Mutating a nanobody against a Salinigranum transcriptional regulator

The target was a helix-turn-helix transcriptional regulator from Salinigranum, possibly a single domain of it: MSTLDEYLRLLANVQRRRILQALADGGSVTVHDDDPTRHARLYHVHLPKLAAADLVDWDPVGGVAVPGPAFDDIVPLLDAIDQLSDES

The starting nanobody, numbered sequentially along its chain, was: DVQLVESGGGLVQAGGSLRLSCAASGFTFSDAFMYWGRQAPGKGREWVSGIYPGSDVTAYASSVKGRFTISRDNAKNTLYLQMNNLKPEDTALYYCVKAVKSVGGIIVIGSPEDYWGQGTQVTVSS

Here is the predicted structure of the unmutated complex.
Amino acid sequence: MSTLDEYLRLLANVQRRRILQALADGGSVTVHDDDPTRHARLYHVHLPKLAAADLVDWDPVGGVAVPGPAFDDIVPLLDAIDQLSDES
Amino acid sequence: DVQLVESGGGLVQAGGSLRLSCAASGFTFSDAFMYWGRQAPGKGREWVSGIYPGSDVTAYASSVKGRFTISRDNAKNTLYLQMNNLKPEDTALYYCVKAVKSVGGIIVIGSPEDYWGQGTQVTVSS
């Protein structure tokens, strides 16, 4: 119950959703944004929040994130969100 | 057709160096995120290093950072990997890869849609 609320809070941000969707598509990601403010938030806010919830394993030195131990728990929510934005 | 042809592999002693090259054709090389992957015997494919289009921005797996340097020459459509202080654990088939998919500026590594070369063998003896 409280875990679902935490996942929904994490998913309320578009950049965190993009990170998780990219991980679901390929299994690892590298991140960079030419805007220094957005780049800093990816590195110091968004990826750390996802790592604290065990959704990603983030190495800021290596610049790569991979799915964390809890990643599979959020996949159904990601799939649901993707279905809301997808029109076949 | 996208073509990626790796070269520069070989047998080297631990502590040695090799420089891999990847000749690319069939796409606008300067627009692509390019990366190196590797596959050791009996293991899955592993990310090594990548380089963003049109910039000095590079990323490295933690196992190779400080020892390997990725670079590109957009005039020659060529990707490079300088590998220094090689270890037996670096023994693998090394692949040049063109990334295809991104999600909101986040580059997906290992997408099934990525284009992979044939690979060049690197063998590091102890």

Nothing here was measured, and every structure and effect on binding is a prediction.

Trial 1 made I109F in the binder's CDR3. I109 formed a backbone hydrogen bond with target S28 and lay against S28, V29 and T30, where a loop runs into a strand. The model said that I109F weakened the interface relative to the starting design, the current lead. The variant had no reliable pose, so one can only infer that the ring fitted less well than isoleucine.

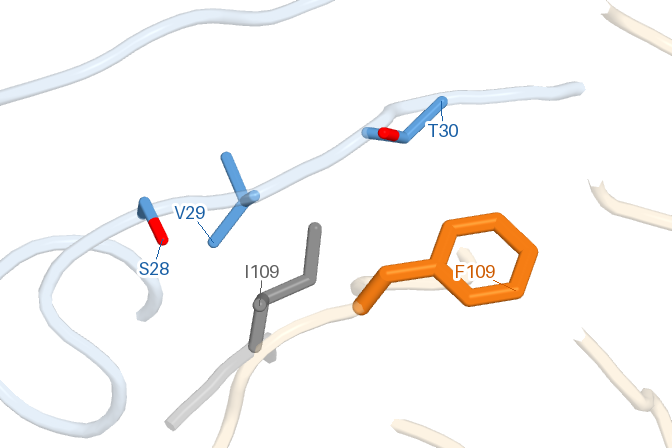
I109F beside target S28, V29 and T30, with the old side chain gray, the new one orange and target residues blue. Only one of the repeated predictions is pictured each time, with dashes for its possible hydrogen bonds; the description keeps to bonds found in a majority of the models.

Trial 2 combined K101N and I109P in CDR3. K101 formed a salt bridge with target D25, and I109 made the backbone bond to S28. With this pair, predicted binding came out far weaker than for the current lead. No dependable pose emerged. Asparagine has no charge and proline no backbone NH to donate, so either could have been responsible.

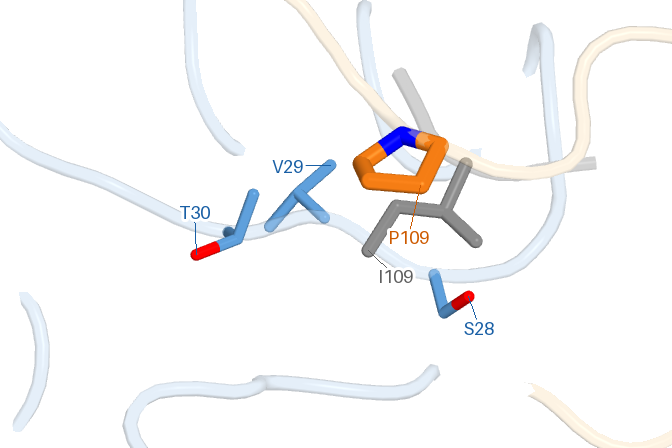
I109P overlaid on the current lead's pose, with target S28, V29 and T30.

Trial 3 paired G104Y with I109Y in CDR3. G104 only grazed target R18, while I109 covered S28 through T30. Predicted binding after these mutations was essentially unchanged. Y104 rested on R18, and Y109 kept the backbone bond to S28 but packed only against T30. A gain at 104 may have offset a loss at 109, although neither was tested alone.

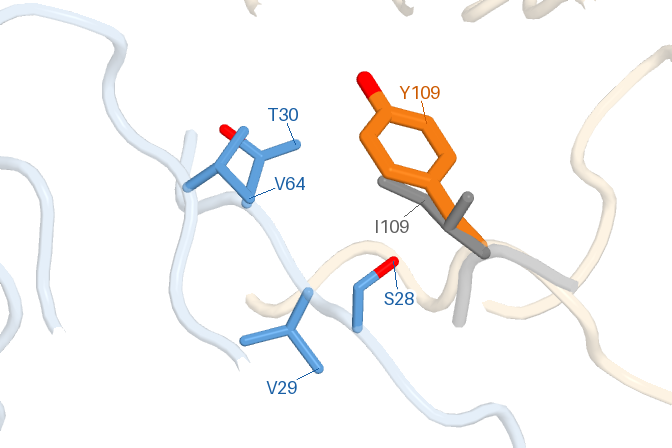
I109Y with target S28, V29, T30 and V64.

Trial 4 joined K101N to V103P. Both CDR3 residues faced a target helix, with K101 pairing with D25 and V103 leaning on R18. Compared with the current lead, the pair was predicted to reduce affinity. The pose was uncertain. Losing the salt bridge or stiffening the loop could have hurt, and since K101N had twice come with a proline, its own cost remained unknown.

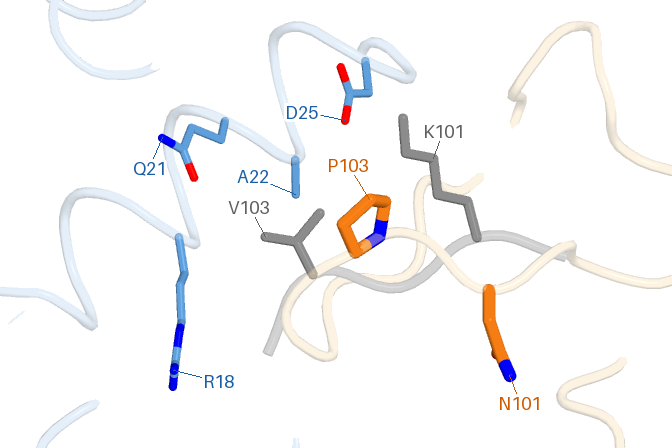
V103P and K101N overlaid on the current lead's pose, with target R18, Q21, A22 and D25.

Trial 5 made Y52K in CDR2. The tyrosine packed against target T30 and H32, and hydrogen-bonded to T30 and the backbone of V31 and H32. As a result of Y52K, computed affinity decreased sharply. The model could not place the variant with confidence. A flexible, charged chain was probably a poor substitute for a flat ring here.

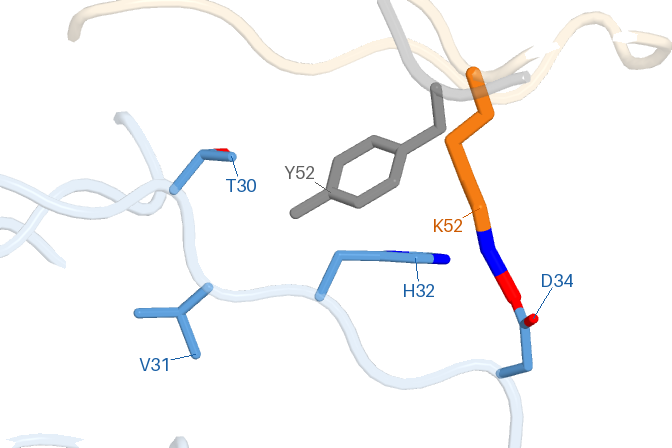
Y52K with target T30, V31, H32 and D34.

Trial 6 made V103L, lengthening the CDR3 side chain that touched target R18. The variant was predicted to bind about as well as the current lead. Leucine met A22 instead, a turn further along the helix, apparently trading one modest contact for another.

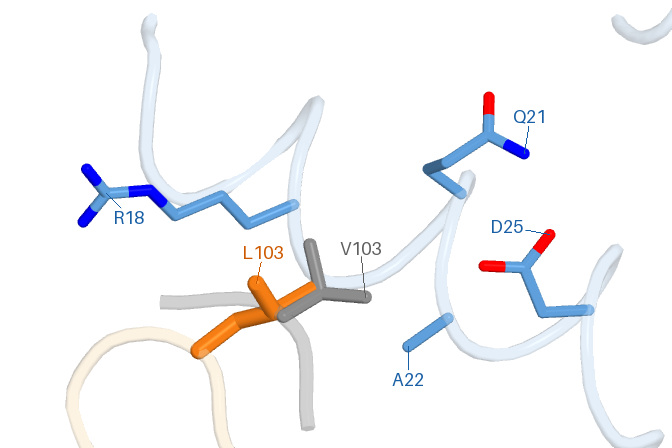
V103L with target R18, Q21, A22 and D25.

Trial 7 made I106F in CDR3. I106 sat between the target's helix and strand, touching R18, I19 and V29. The model said that I106F left the strength of the interface about the same. The ring kept those partners and also reached A22 and L42, while binder I107 gained a backbone bond to T30. Binder V103 shifted from R18 to Q21, and V108 from A22 to G26. This largely hydrophobic patch seemed to accept more bulk, with the rearrangement perhaps cancelling any benefit.

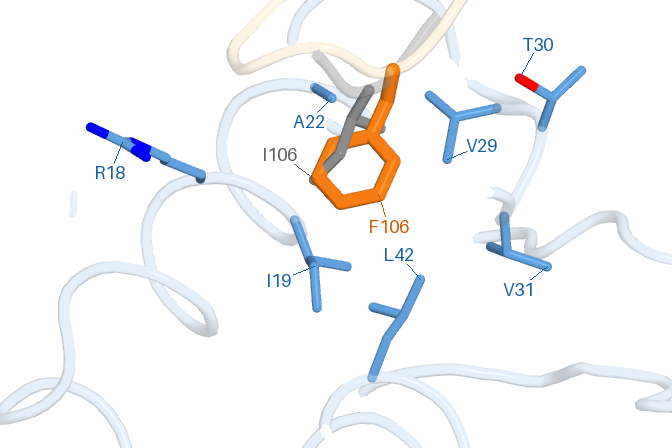
I106F among target R18, I19, A22, V29, T30, V31 and L42.

Trial 8 made F33I in CDR1, where the phenylalanine rested on target T30. With F33I, modelled binding came out far weaker than for the current lead. No trustworthy pose was found. The lone contact hardly explains so large a drop, and the ring may also have supported the neighboring binder loops.

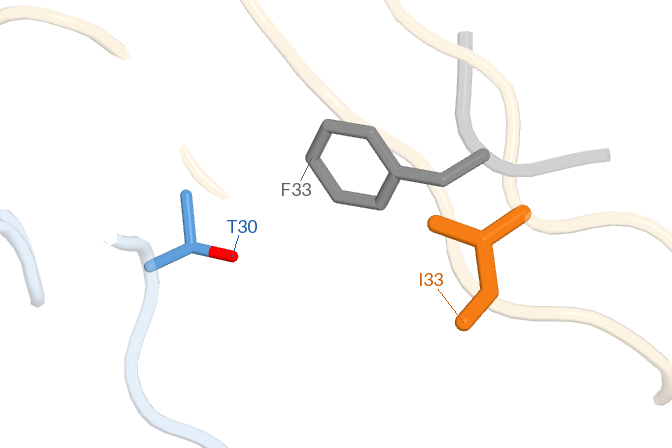
F33I next to target T30.

Trial 9 made G104S at the CDR3 glycine that brushed target R18. Binding after G104S was, by prediction, about unchanged. S104 hydrogen-bonded to R18 and made a backbone-mediated bond with Q15. Such bonds may gain little when they merely replace bonds to water.

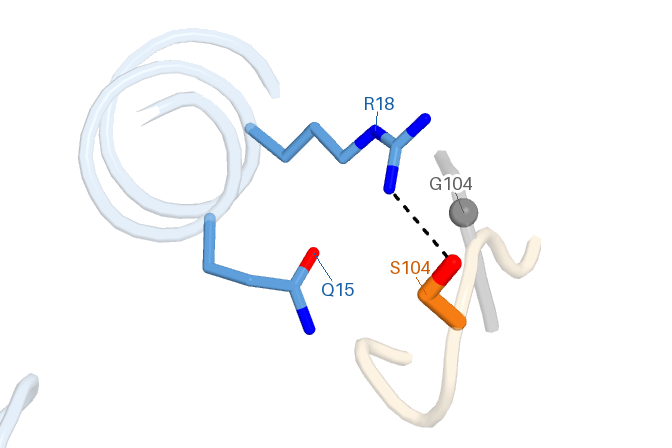
G104S with target Q15 and R18.

Trial 10 made A59R in CDR2. The alanine scarcely reached target T30 and G62. Compared with the current lead, A59R was predicted to enhance affinity. The arginine hydrogen-bonded to target Y43 and the V31 backbone and lay against G63, while binder I109 gained a further backbone bond to S28. Its length probably let it reach polar partners that alanine could not. This variant became the current lead.

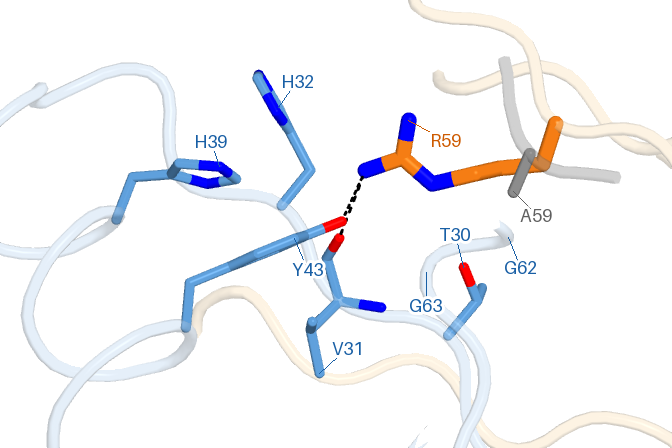
A59R with target T30, V31, H32, H39, Y43, G62 and G63.

Trial 11 combined V108F and G110E in CDR3. V108 lay on target A22, D25 and G26 at the helix end, and G110 just skimmed G26. As a result of these mutations, predicted affinity decreased. E110 hydrogen-bonded to S28 and binder I109 reached V64, but F108 retained only A22. Binder R59 lost its bond to V31, and I109 lost a backbone bond to S28. Either the larger ring or the new charge may have displaced the loop.

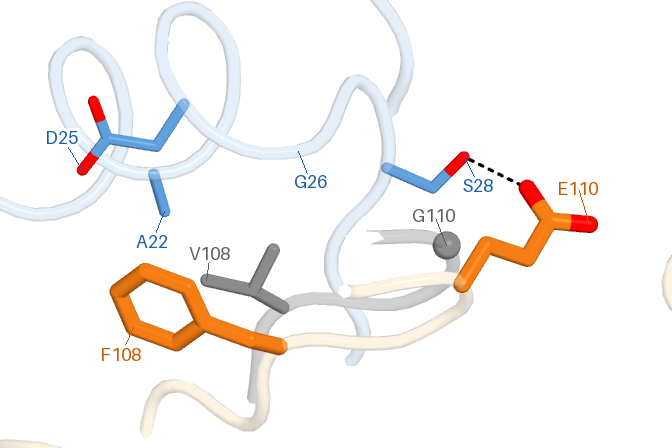
V108F and G110E with target A22, D25, G26 and S28.

Trial 12 made Y52Q. In the current lead, Y52 lay on target T30 and H32 and bonded to the backbone from T30 through H32. The variant was predicted to bind far worse. Its pose was unresolved. Glutamine can form hydrogen bonds and carries no charge, so this result and that of lysine together pointed to the missing ring.

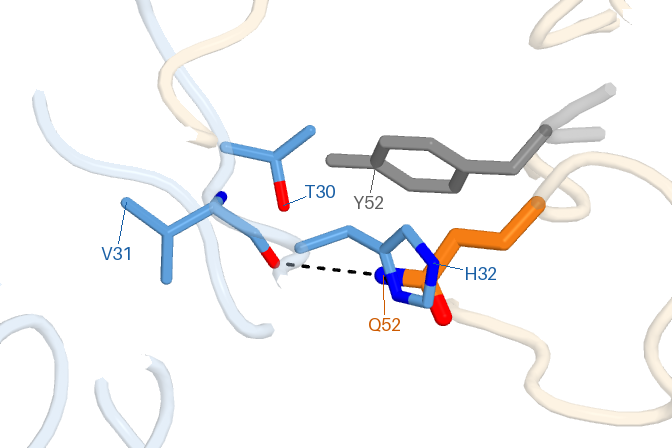
Y52Q with target T30, V31 and H32.

Trial 13 combined I106L and I107L in CDR3. I106 touched target R18, I19, V29 and V31, while I107 packed on T30 and paired with its backbone. The model said that the pair weakened the interface. L106 kept its partners and added A22. L107 kept the backbone bond but no longer packed on T30. Binder F33 also left T30 as W47 moved onto it, and I109 lost a backbone bond to S28. Disturbed packing around T30 was a plausible cause, though the mutations were not separated.

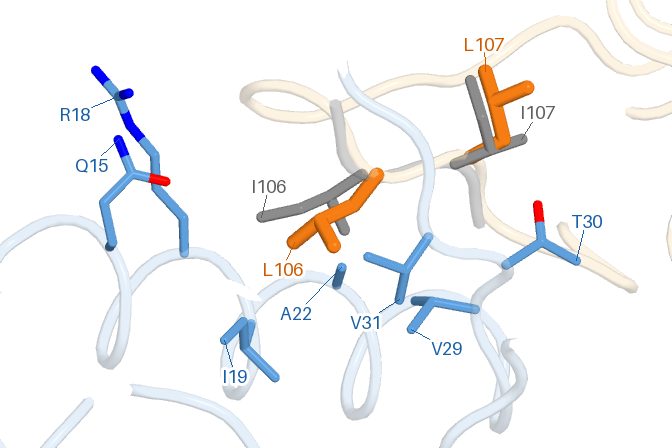
I106L and I107L with target Q15, R18, I19, A22, V29, T30 and V31.

Trial 14 paired Y52N in CDR2 with S111D in CDR3. Y52 covered target T30 and H32, whereas S111 made only glancing contact with D25 and G26. With these mutations, computed binding came out far weaker than for the current lead. No convincing pose was obtained. Losing the ring again seemed the likely reason, although aspartate near target D25 could have added repulsion.

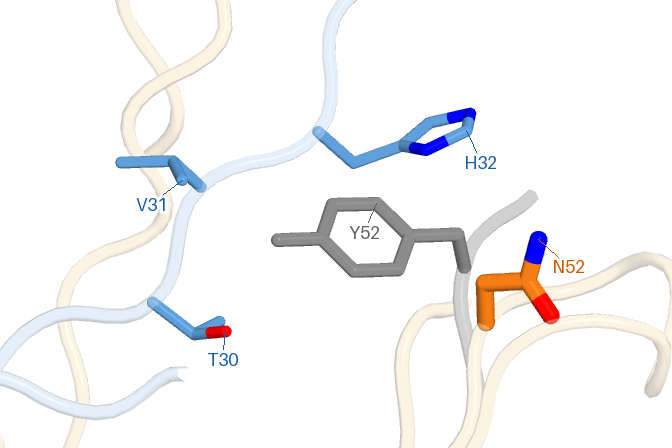
Y52N with target T30, V31 and H32.

Trial 15 combined Y52H and R59A in CDR2. Y52 engaged target T30 through H32, and R59 contacted V31, Y43 and G63. Predicted binding after the pair was roughly unchanged. H52 still packed on T30 and H32, without the tyrosine's hydrogen bonds. A59 hardly reached the target, and binder I109 lost a backbone bond to S28. That the design held up even without the arginine suggested that a ring at 52 mattered more than the hydroxyl.

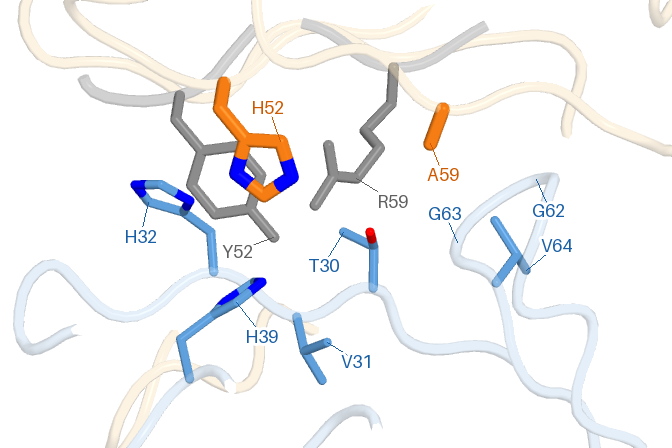
Y52H and R59A with target T30, V31, H32, H39, G62, G63 and V64.

Trial 16 combined Y52F in CDR2 with P112I in CDR3. Y52 both packed against and hydrogen-bonded to the target's T30 to H32 stretch, while P112 was only marginally in contact with D25. Compared with the current lead, the pair was predicted to enhance affinity greatly. F52 packed on T30, V31 and H32, I112 had no lasting target contact, and binder R59 lost its bond to Y43. The contacts do not readily explain so large a gain. Phenylalanine may have avoided the cost of burying a hydroxyl, or removing proline may have relaxed CDR3. Both mutations were carried into the new lead.

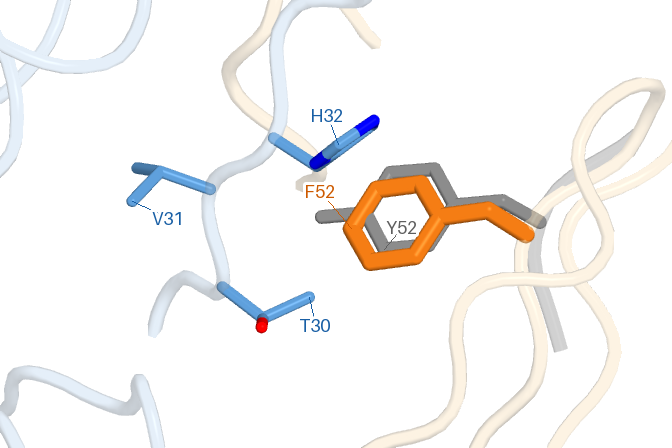
Y52F with target T30, V31 and H32.

Trial 17 combined I107F and G110L in CDR3. I107 packed on target T30 and bonded to its backbone, and G110 grazed G26. As a result of the pair, predicted affinity increased. F107 kept both interactions and extended onto H32, while L110 only brushed S28. In the binder framework, S62 gained a hydrogen bond to target D59, and K65 one to the V61 backbone. Binder V108 gained contact with G26, though it and K101 stopped packing on D25. The ring's wider coverage was a plausible contributor, but L110 may also have shaped the loop. Both mutations joined the current lead.

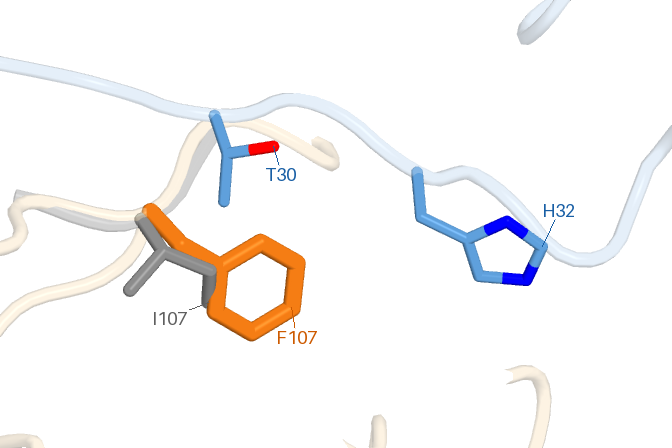
I107F with target T30 and H32.

Trial 18 paired F33L in CDR1 with I109H in CDR3. F33 rested on target T30, and I109 touched S28, V29, T30 and V64 while bonding to the S28 backbone. The variant was predicted to bind far worse. L33 still touched T30, H109 added hydrogen bonds to S28 and T30, and binder I106 reached V31. However, binder W47, S55 and V57 lost their contacts with target V64, D34 and H32, respectively. The drop echoed F33I and suggested a supporting role for that ring, though histidine may have shared the blame.

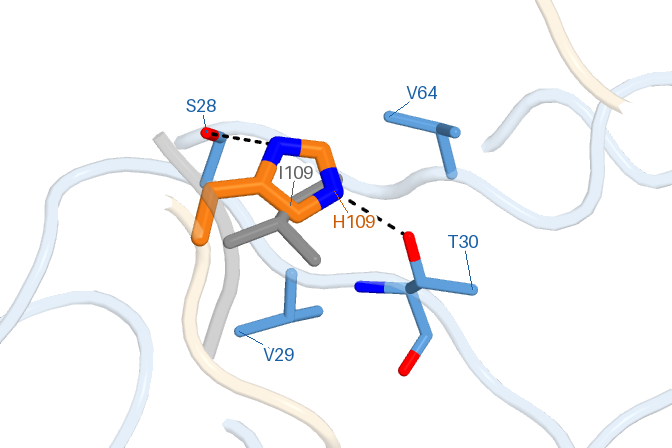
I109H with target S28, V29, T30 and V64.

The best design overall came from trial 17 and carried Y52F, A59R, I107F, G110L and P112I. It had a confidently modelled interface and was predicted to bind far better than the starting nanobody: DVQLVESGGGLVQAGGSLRLSCAASGFTFSDAFMYWGRQAPGKGREWVSGIFPGSDVTRYASSVKGRFTISRDNAKNTLYLQMNNLKPEDTALYYCVKAVKSVGGIFVILSIEDYWGQGTQVTVSS

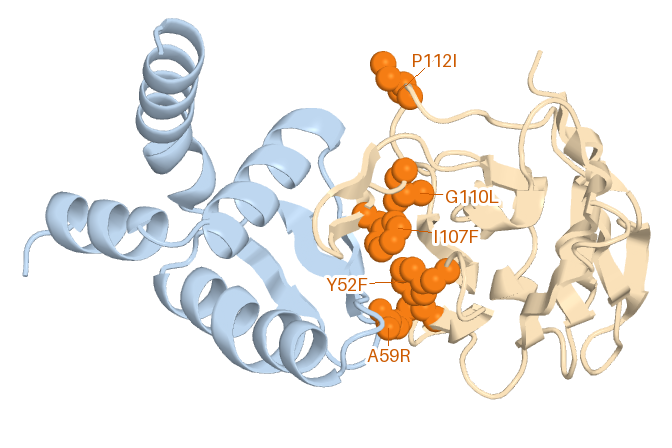
The final complex, with the target pale blue, the binder pale orange and side chains that differ from the start as orange spheres.

Taken together, the predictions favored a binder built around the target's S28 to H32 stretch. Binder residues 107 and 109 paired with its backbone, while F33, F52 and F107 gathered on T30, the latter two also covering H32. Position 52 called for a ring, with phenylalanine in the best design, and position 33 did best left as phenylalanine. No variant that replaced isoleucine at 109 improved on its lead.

Along the target's helix, the models favored hydrophobic side chains at binder positions 103, 106 and 108, with no clear reward for enlarging them. Arginine at binder position 59, which ended up bonded to target T30 and the V31 backbone, was the only mutation shown to help on its own. L110 and I112 came with gains but barely met the target, if at all, and their separate roles remained unknown.

The predictions argued against lysine or amide side chains at 52 and aliphatic ones at 33. Less firmly, since these came in pairs, they disfavored proline at 103 or 109, asparagine at 101 and acidic residues at 110 or 111. Extra hydrogen bonds were no guarantee of better predicted binding, and the favored designs preserved the backbone pairing and aromatic packing around target T30.